Researcher: A leucine midway along an exposed strand marks this site on UDP-N-acetylglucosamine kinase from the Terrabacteria group.

The target sequence is: MKNKGYEVQLALIATKPELSYLSTLIRYEELYILNPNQARATPKEHHDFIVNHLVDNTRQLEELAIFERIQIYQRDRSCVYDSKENTTSAAEVLQEYLFGKWSKVEEEMLKSGEERLKDLTNRNGC

The starting minibinder, 63 residues long, is: MNWRKIYRAKDGTVAVAEYDPELEMLTLVVFSPDGRVRILMIHGADPDEPEREAEEALEFFLN

Co-folded model of the target and the binder:
């Protein structure tokens, strides 16, 4: 019997970088309408830094070897990686997902968000 | 202070959720009554709706 404390599993849910960045821009414009003196935009460079390091951070977590299972899901709840079924690196699969193909739902979300952002920017006089 | 919430299920499961806006990350640590710990890391979670995001994640992963 294994009595070594907790059995730890990791699950990562990933979103396309363009969608997450668009969400930060929409948030800025929404806050600007409510309180223009306190609205703060996420700099694109900061967002890009986070996204570019997400793969490296996942690799570092993977290398700690403390997880009995690592899984990666998309926002639509599809599983794209499971360490119990794959010999490849979770970080490599995450990279392929983040920079790979888009689903129809993801494309519709992008289009809808871009239209929302355009409307908000016009109202704020930008 | 980051948004945080503790969820307690009738079966004894406890989940601790925290949203970190600097990382654009929602993290849940789920303690099951059988001694399992599951860490859920949700990148790109909506900073305006962290509670909805956490509850949707718990529903998905607790099934």
């Amino acid at each position: 019997m294994k009595n070594k404390g907790y059995e730890v599993q990791l699950a990562l849910i990933a979103t396309k970088p363009e969608l997450s960045y668009l969400s930060t821009l929409i948030r800025y414009e929404e806050l600007y309408i409510l309180n223009p003196n306190q609205a703060r935009a996420t700099p694109k460079e900061h967002h890009d830094f986070i996204v570019n390091h997400l793969v490296d951070n996942t690799r570092q977590l993977e290398e700690l070897a403390i997880f009995e299972r690592i899984q990666i899901y998309q926002r639509d709840r599809s599983c794209v990686y499971d360490s119990k079924e794959n010999t490849t690196s979770a970080a490599e699969v995450l990279q392929e997902y983040l920079f790979g193909k888009w689903s129809k739902v993801e494309e519709e979300m992008l289009k809808s968000g871009e239209e929302r952002l355009k409307d908000l920017t016009n109202r704020n006089g930008c | 202070m980051n948004w945080r919430k503790i969820y307690r299920a009738k079966d004894g499961t406890v989940a601790v959720a925290e949203y970190d806006p600097e990382l654009e990350m929602l993290t849940l640590v789920v303690f099951s009554p059988d001694g399992r710990v599951r860490i859920l890391m949700i990148h790109g979670a909506d900073p305006d709706e962290p509670e909805r995001e956490a509850e949707e994640a718990l529903e998905f992963f607790l099934n």

How do they meet?

Modeller: Every structure and outcome here is a computed prediction, with no experiment behind it. The binder's fourth strand pairs with the target's, as V37, I39, M41 and H43 form backbone hydrogen bonds along target E7, Q9, A11 and I13. Binder I39 and M41 cover that leucine, L10, while the binder's helix reaches target Y73, R75 and R77.

Researcher: Binder loop residue L23 grazes target I50. What does L23Y do?

Modeller: It is predicted to be tolerated. Tyrosine rests against target H53, but binder E24 loses its hydrogen bond to target H47, perhaps offsetting the gain. Only improvements are carried forward, so leucine stays.

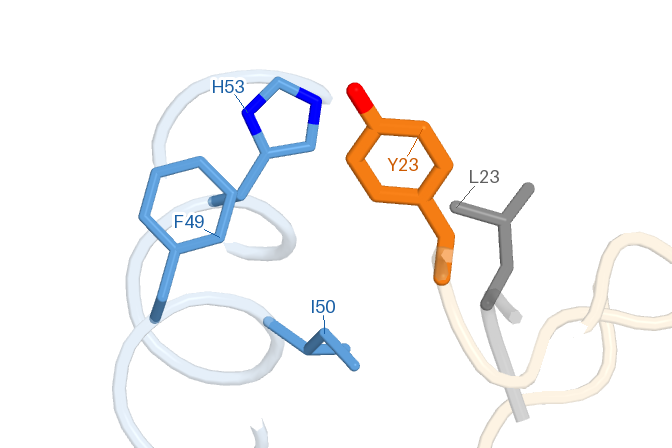
L23Y, with the old side chain gray, the new one orange, and target F49, I50 and H53 blue. Only one of the repeated predictions is pictured each time, with dashes for its possible hydrogen bonds; the discussion ignores those that don't recur across predictions.

Researcher: M41, in the pairing strand, touches target L10 and L61. What about M41W?

Modeller: The change is computed to be unfavorable and is dropped. Tryptophan keeps those contacts and the backbone bonds, and adds target L12. The contacts don't explain the setback, though a rigid ring may fit less comfortably than flexible methionine.

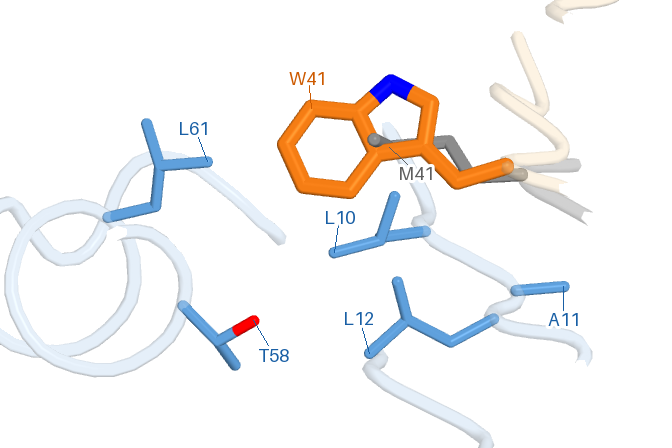
M41W among target L10, L12 and L61.

Researcher: Strand residue L40 brushes target A11, loop residue P47 meets target R27, and E53 in the helix forms a salt bridge with target R75. How does L40Q+P47A+E53I fare?

Modeller: It is predicted to be severely damaging. The binder no longer has a reliable placement. Losing the salt bridge or putting a polar group beside a nonpolar patch could contribute, but neither is isolated.

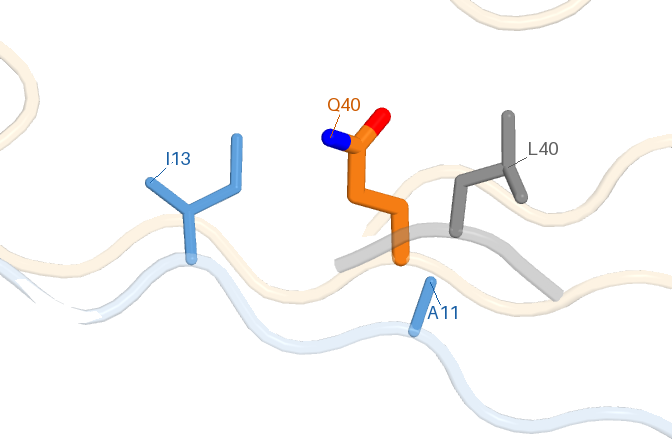
L40Q near target A11 and I13.

Researcher: R38, on the pairing strand, lies against target Q9 and hydrogen-bonds to target Q71. And R38K?

Modeller: Lysine is predicted to be tolerated. It only skims target Q9, A11 and Q71, suggesting that arginine's hydrogen bond adds little.

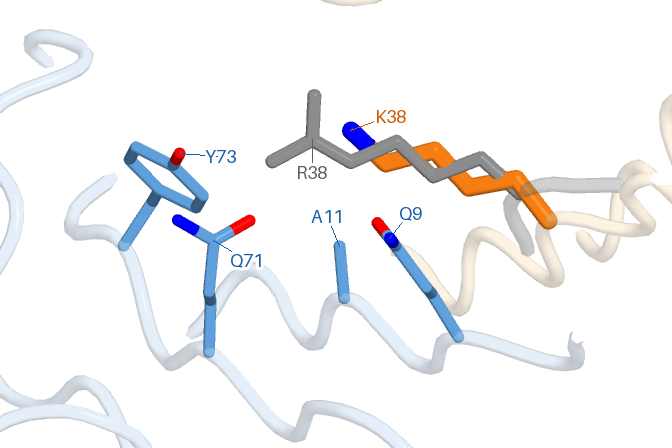
R38K beside target Q9, A11 and Q71.

Researcher: Helix residue F61 covers target A11, I13 and Y73. What happens with F61L?

Modeller: The computed effect is neutral. The new leucine makes no lasting target contact, but binder L40 settles against target A11 and I13, possibly compensating.

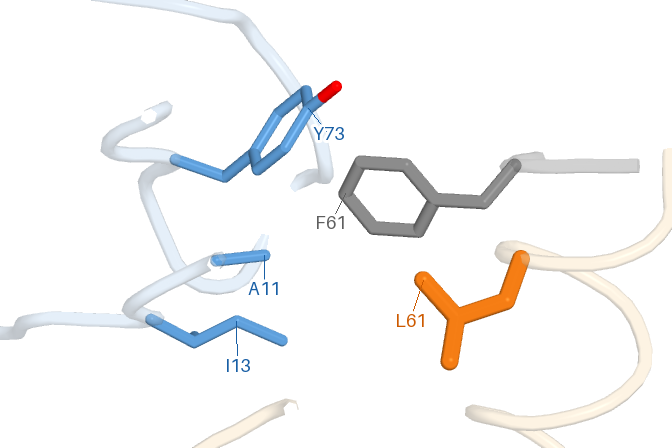
F61L with target A11, I13 and Y73.

Researcher: V16, in the second strand, has no consistent contact with the target. Does V16I matter?

Modeller: It is predicted to be tolerated. Isoleucine also stays off the interface. Elsewhere, binder R36 gains a salt bridge to target E7, while binder E22 loses its backbone hydrogen bond to target H46.

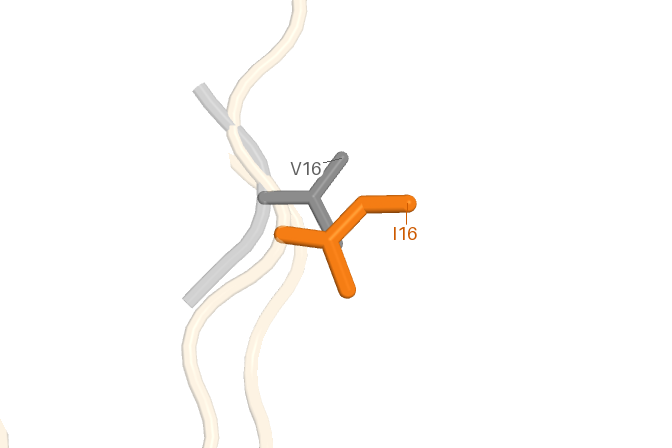
V16I, with no target residue close enough to draw.

Researcher: Returning to F61 and its contacts with target A11, I13 and Y73, what about F61M?

Modeller: This design is computed to be level with the start. Methionine loses hold of the target, and binder L40 again fills in, so the aromatic ring seems replaceable.

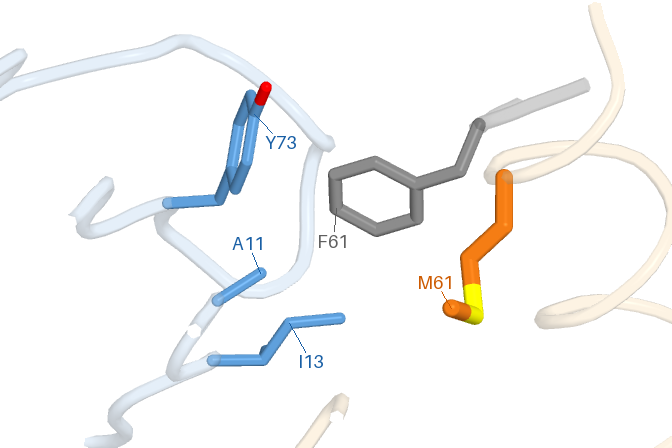
F61M near target A11, I13 and Y73.

Researcher: R36, early in the pairing strand, just reaches target E7. What comes of R36H?

Modeller: Histidine is predicted to be tolerated. It leans on target E7 and hydrogen-bonds to it, perhaps too exposed to water for that to pay.

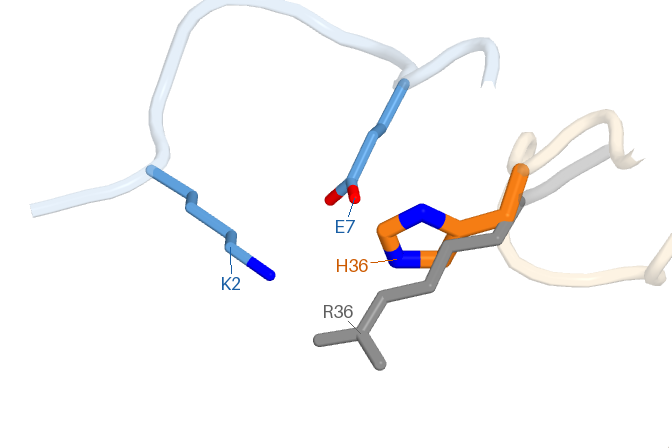
R36H with target K2 and E7.

Researcher: Loop residue D48 lightly touches target R27. And D48F?

Modeller: The predicted outcome is neutral. The ring lies against target R27 and L31, and binder R36 forms a salt bridge with target E7. Why these additions bring no benefit is unclear.

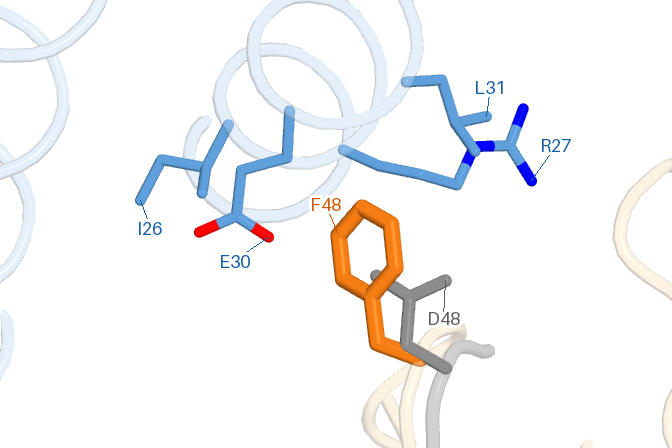
D48F beside target R27, E30 and L31.

Researcher: R38 meets target Q9 and Q71, I39 pairs with the target strand and covers its L10, and helix residue F60 touches target Y73 and R77. What does R38M+I39E+F60E do?

Modeller: It is computed to be strongly unfavorable, leaving no dependable binding arrangement. Putting charges at hydrophobic contacts is a plausible cause, since burying a carboxylate is costly, but the changes can't be separated.

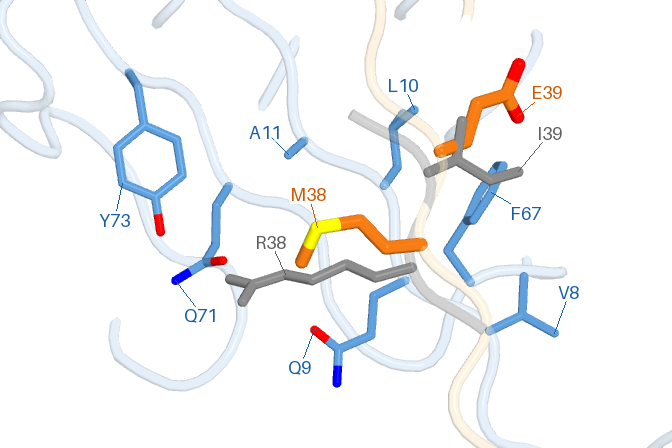
I39E and R38M near target Q9, L10, A11 and Q71.

Researcher: Strand residue H43 shares backbone bonding with target I13 and touches target L54. How about H43W?

Modeller: Tryptophan is predicted to be tolerated. It retains both interactions and spreads over target A14, T15, S20, H47, I50 and V51, while binder E24 loses its bond to target H47. There seems to be room here, but little reward for filling it.

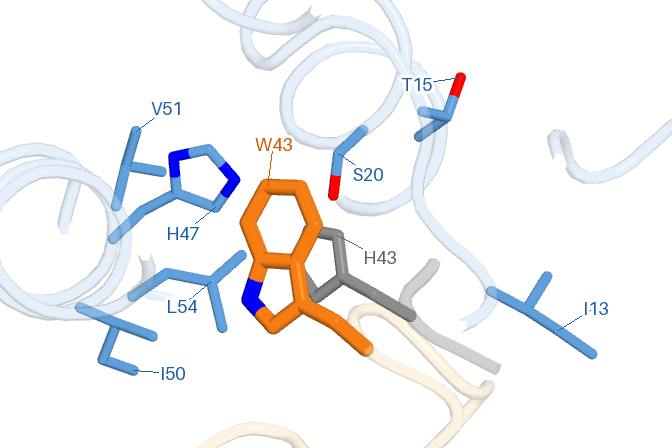
H43W among target I13, T15, H47, I50 and L54.

Researcher: What if R36, with its faint contact to target E7, reverses charge through R36E?

Modeller: The computed result is about the same. Glutamate hydrogen-bonds to target Q9, while binder R38 loosens from that residue and binder E22 loses its bond to target H46. Positive charge appears unnecessary at 36.

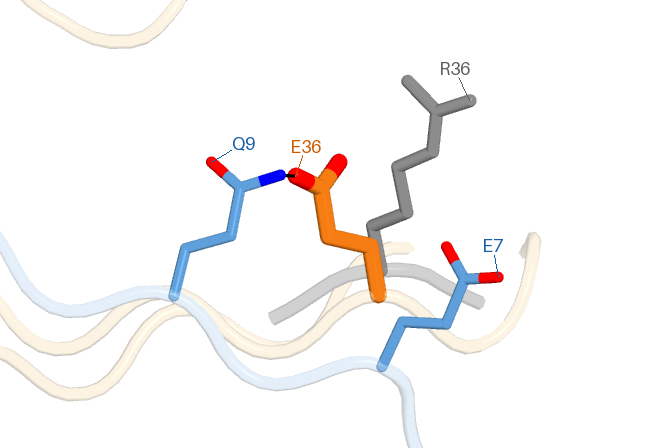
R36E beside target E7 and Q9.

Researcher: In the strand, V37 touches target Y6 and M41 touches target L10 and L61. In the loop, P47 meets target R27. What about V37S+M41L+P47D?

Modeller: Together they are predicted to be damaging. Serine bonds to the backbone of target E7, aspartate forms a salt bridge with target R27, and leucine reaches target L10 and L12 but misses L61. Target I13 loses its backbone bond with binder H43 and its contact with binder F61, although binder L40 moves in. Poorer packing and pairing may outweigh the polar gains.

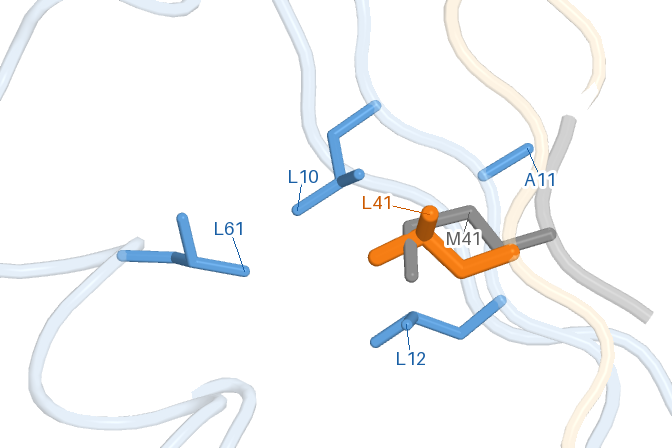
M41L among target L10, L12 and L61.

Researcher: E24, in the third strand, hydrogen-bonds to target H47 and rests on target I50. And E24Q?

Modeller: It is predicted to be tolerated. Glutamine merely brushes target S20, T24 and H47, so the original contacts look dispensable. The start remains the best design so far.

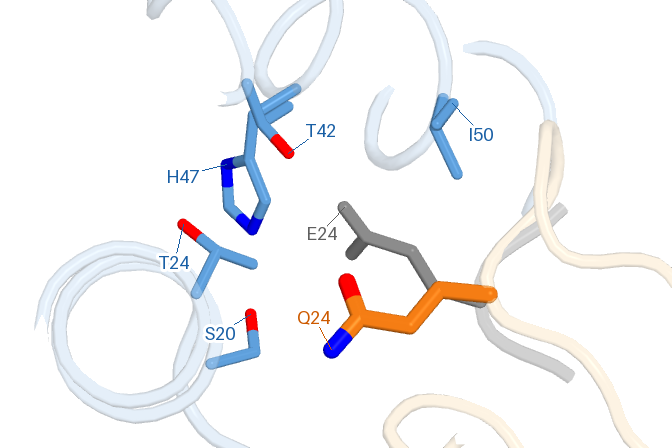
E24Q near target S20, T24, H47 and I50.

Researcher: L40 has only that glancing contact with target A11. What does L40I do?

Modeller: Isoleucine is predicted to be advantageous, giving a new best design so far. It still only grazes target A11, and binder R38 eases off target Q9, so the contacts don't explain the gain. Its beta-branched side chain favors strand geometry and may steady the pairing edge.

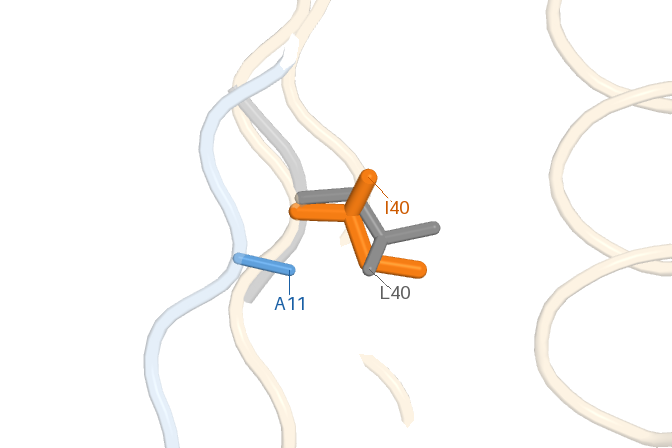
L40I beside target A11.

Researcher: In that design, R38 just skims target Q9. What about R38P?

Modeller: Proline is predicted to be highly damaging and is discarded. No convincing complex emerges. Proline lacks a backbone amide hydrogen and restricts the chain, so it probably distorts the strand between binder V37 and I39.

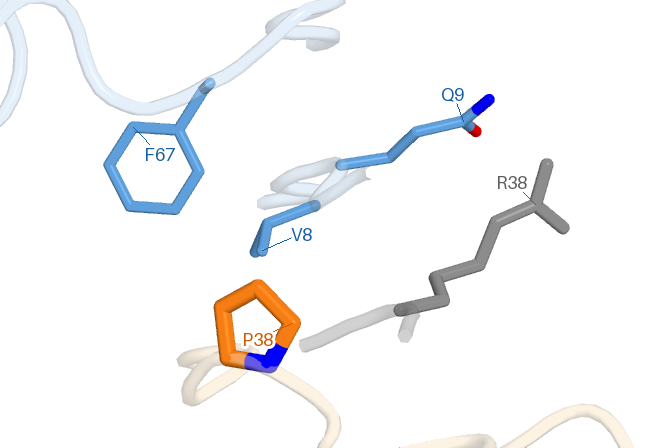
R38P laid onto the earlier design's pose, near target V8, Q9 and F67.

Researcher: And R38L, from the same light contact with target Q9?

Modeller: That is computed to be favorable, and it joins L40I in the best design so far. Leucine sits against target Q9, and binder R36 now rests on target E7. A compact nonpolar side chain may fit over the glutamine better than long, charged arginine or lysine.

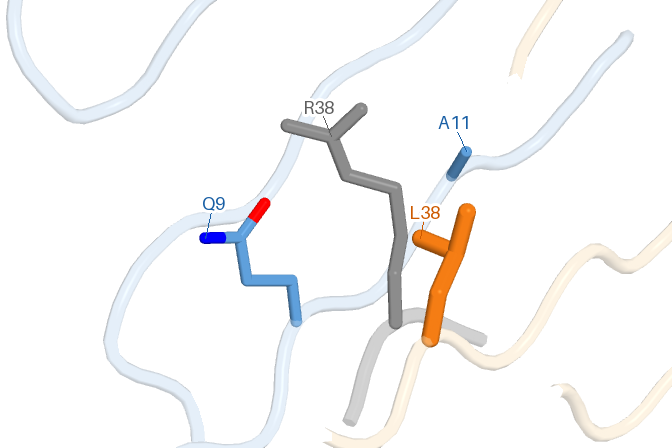
R38L with target Q9 and A11.

Researcher: L38 now touches target Q9, H43 pairs with target I13 and meets target L54, and loop residue D46 grazes target R27. How does L38I+H43F+D46E fare?

Modeller: It is computed to be very unfavorable and is not kept. The binder shifts: its I38 and I40 take over backbone pairing, and its V37 lets go. F43 touches target I13 without the backbone bond, and E46 meets target T24. The strand seems to slip out of register, though no single change can be blamed.

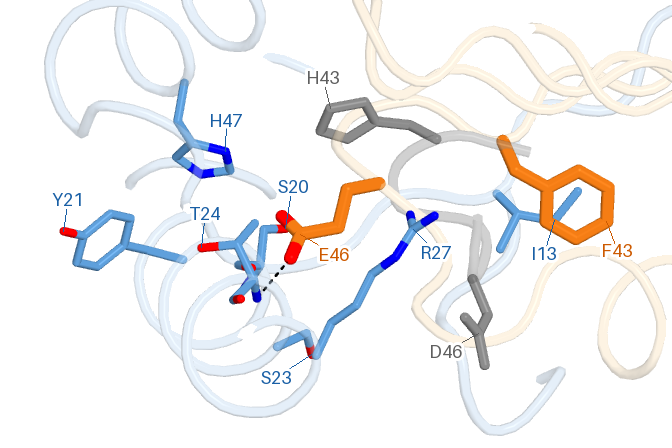
H43F and D46E near target I13, T24 and R27.

Researcher: L23 brushes target I50, R36 rests on target E7, and H43 meets target I13 and L54. What does L23Y+R36S+H43N do?

Modeller: The combination is predicted to be advantageous and is kept. Tyrosine meets target H53, and serine stays against target E7. Asparagine preserves histidine's contacts, adds target A14 and T15, and hydrogen-bonds with T15 through both backbone and side chain. That may secure the strand's end, even though binder E24 loses its bond to target H47 and binder D48 nears the like-charged target E30. L23Y alone is neutral in the starting design, and the others are never isolated, so the credit belongs to the set.

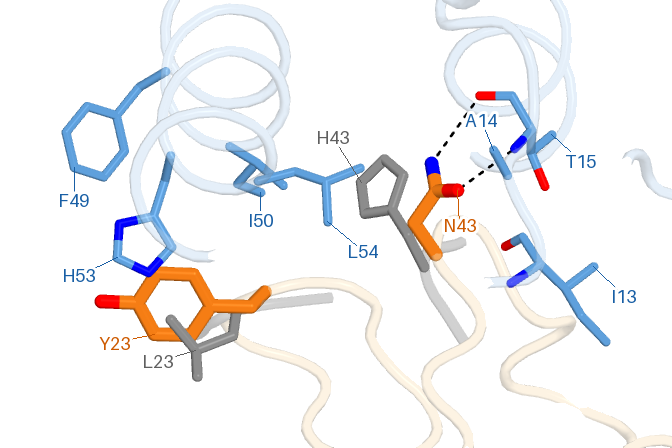
H43N and L23Y with target A14, T15, H53 and L54.

Researcher: Which design is best overall?

Modeller: The one carrying L23Y+R36S+R38L+L40I+H43N, computed to be far more favorable than the start, with a confidently predicted interface.

Its sequence is: MNWRKIYRAKDGTVAVAEYDPEYEMLTLVVFSPDGSVLIIMINGADPDEPEREAEEALEFFLN

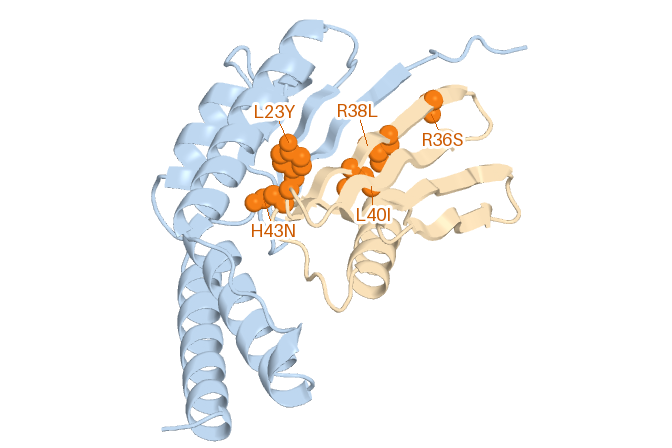
The whole final complex, with the target pale blue, the binder pale orange, and side chains that differ from the start as orange spheres.

Researcher: What does this target want from a binder?

Modeller: The predictions favor a strand held in register, with binder positions 37, 39, 41 and 43 pairing along target E7 to I13. They favor hydrophobic side chains over target L10, with isoleucine at 39 and methionine rather than tryptophan at 41, plus leucine at 38 and isoleucine at 40. Hydrogen-bonding asparagine suits 43, at least alongside binder Y23 and S36. In the binder's helix, acidic E53 faces target R75 and aromatic F60 meets target Y73 and R77, though neither is changed alone. Binder positions 24, 36, 48 and 61 look permissive.

The predictions argue against proline in the pairing strand and, less certainly, against polar or charged replacements for hydrophobic contacts. Bulk added around the rim brings no predicted gain on its own.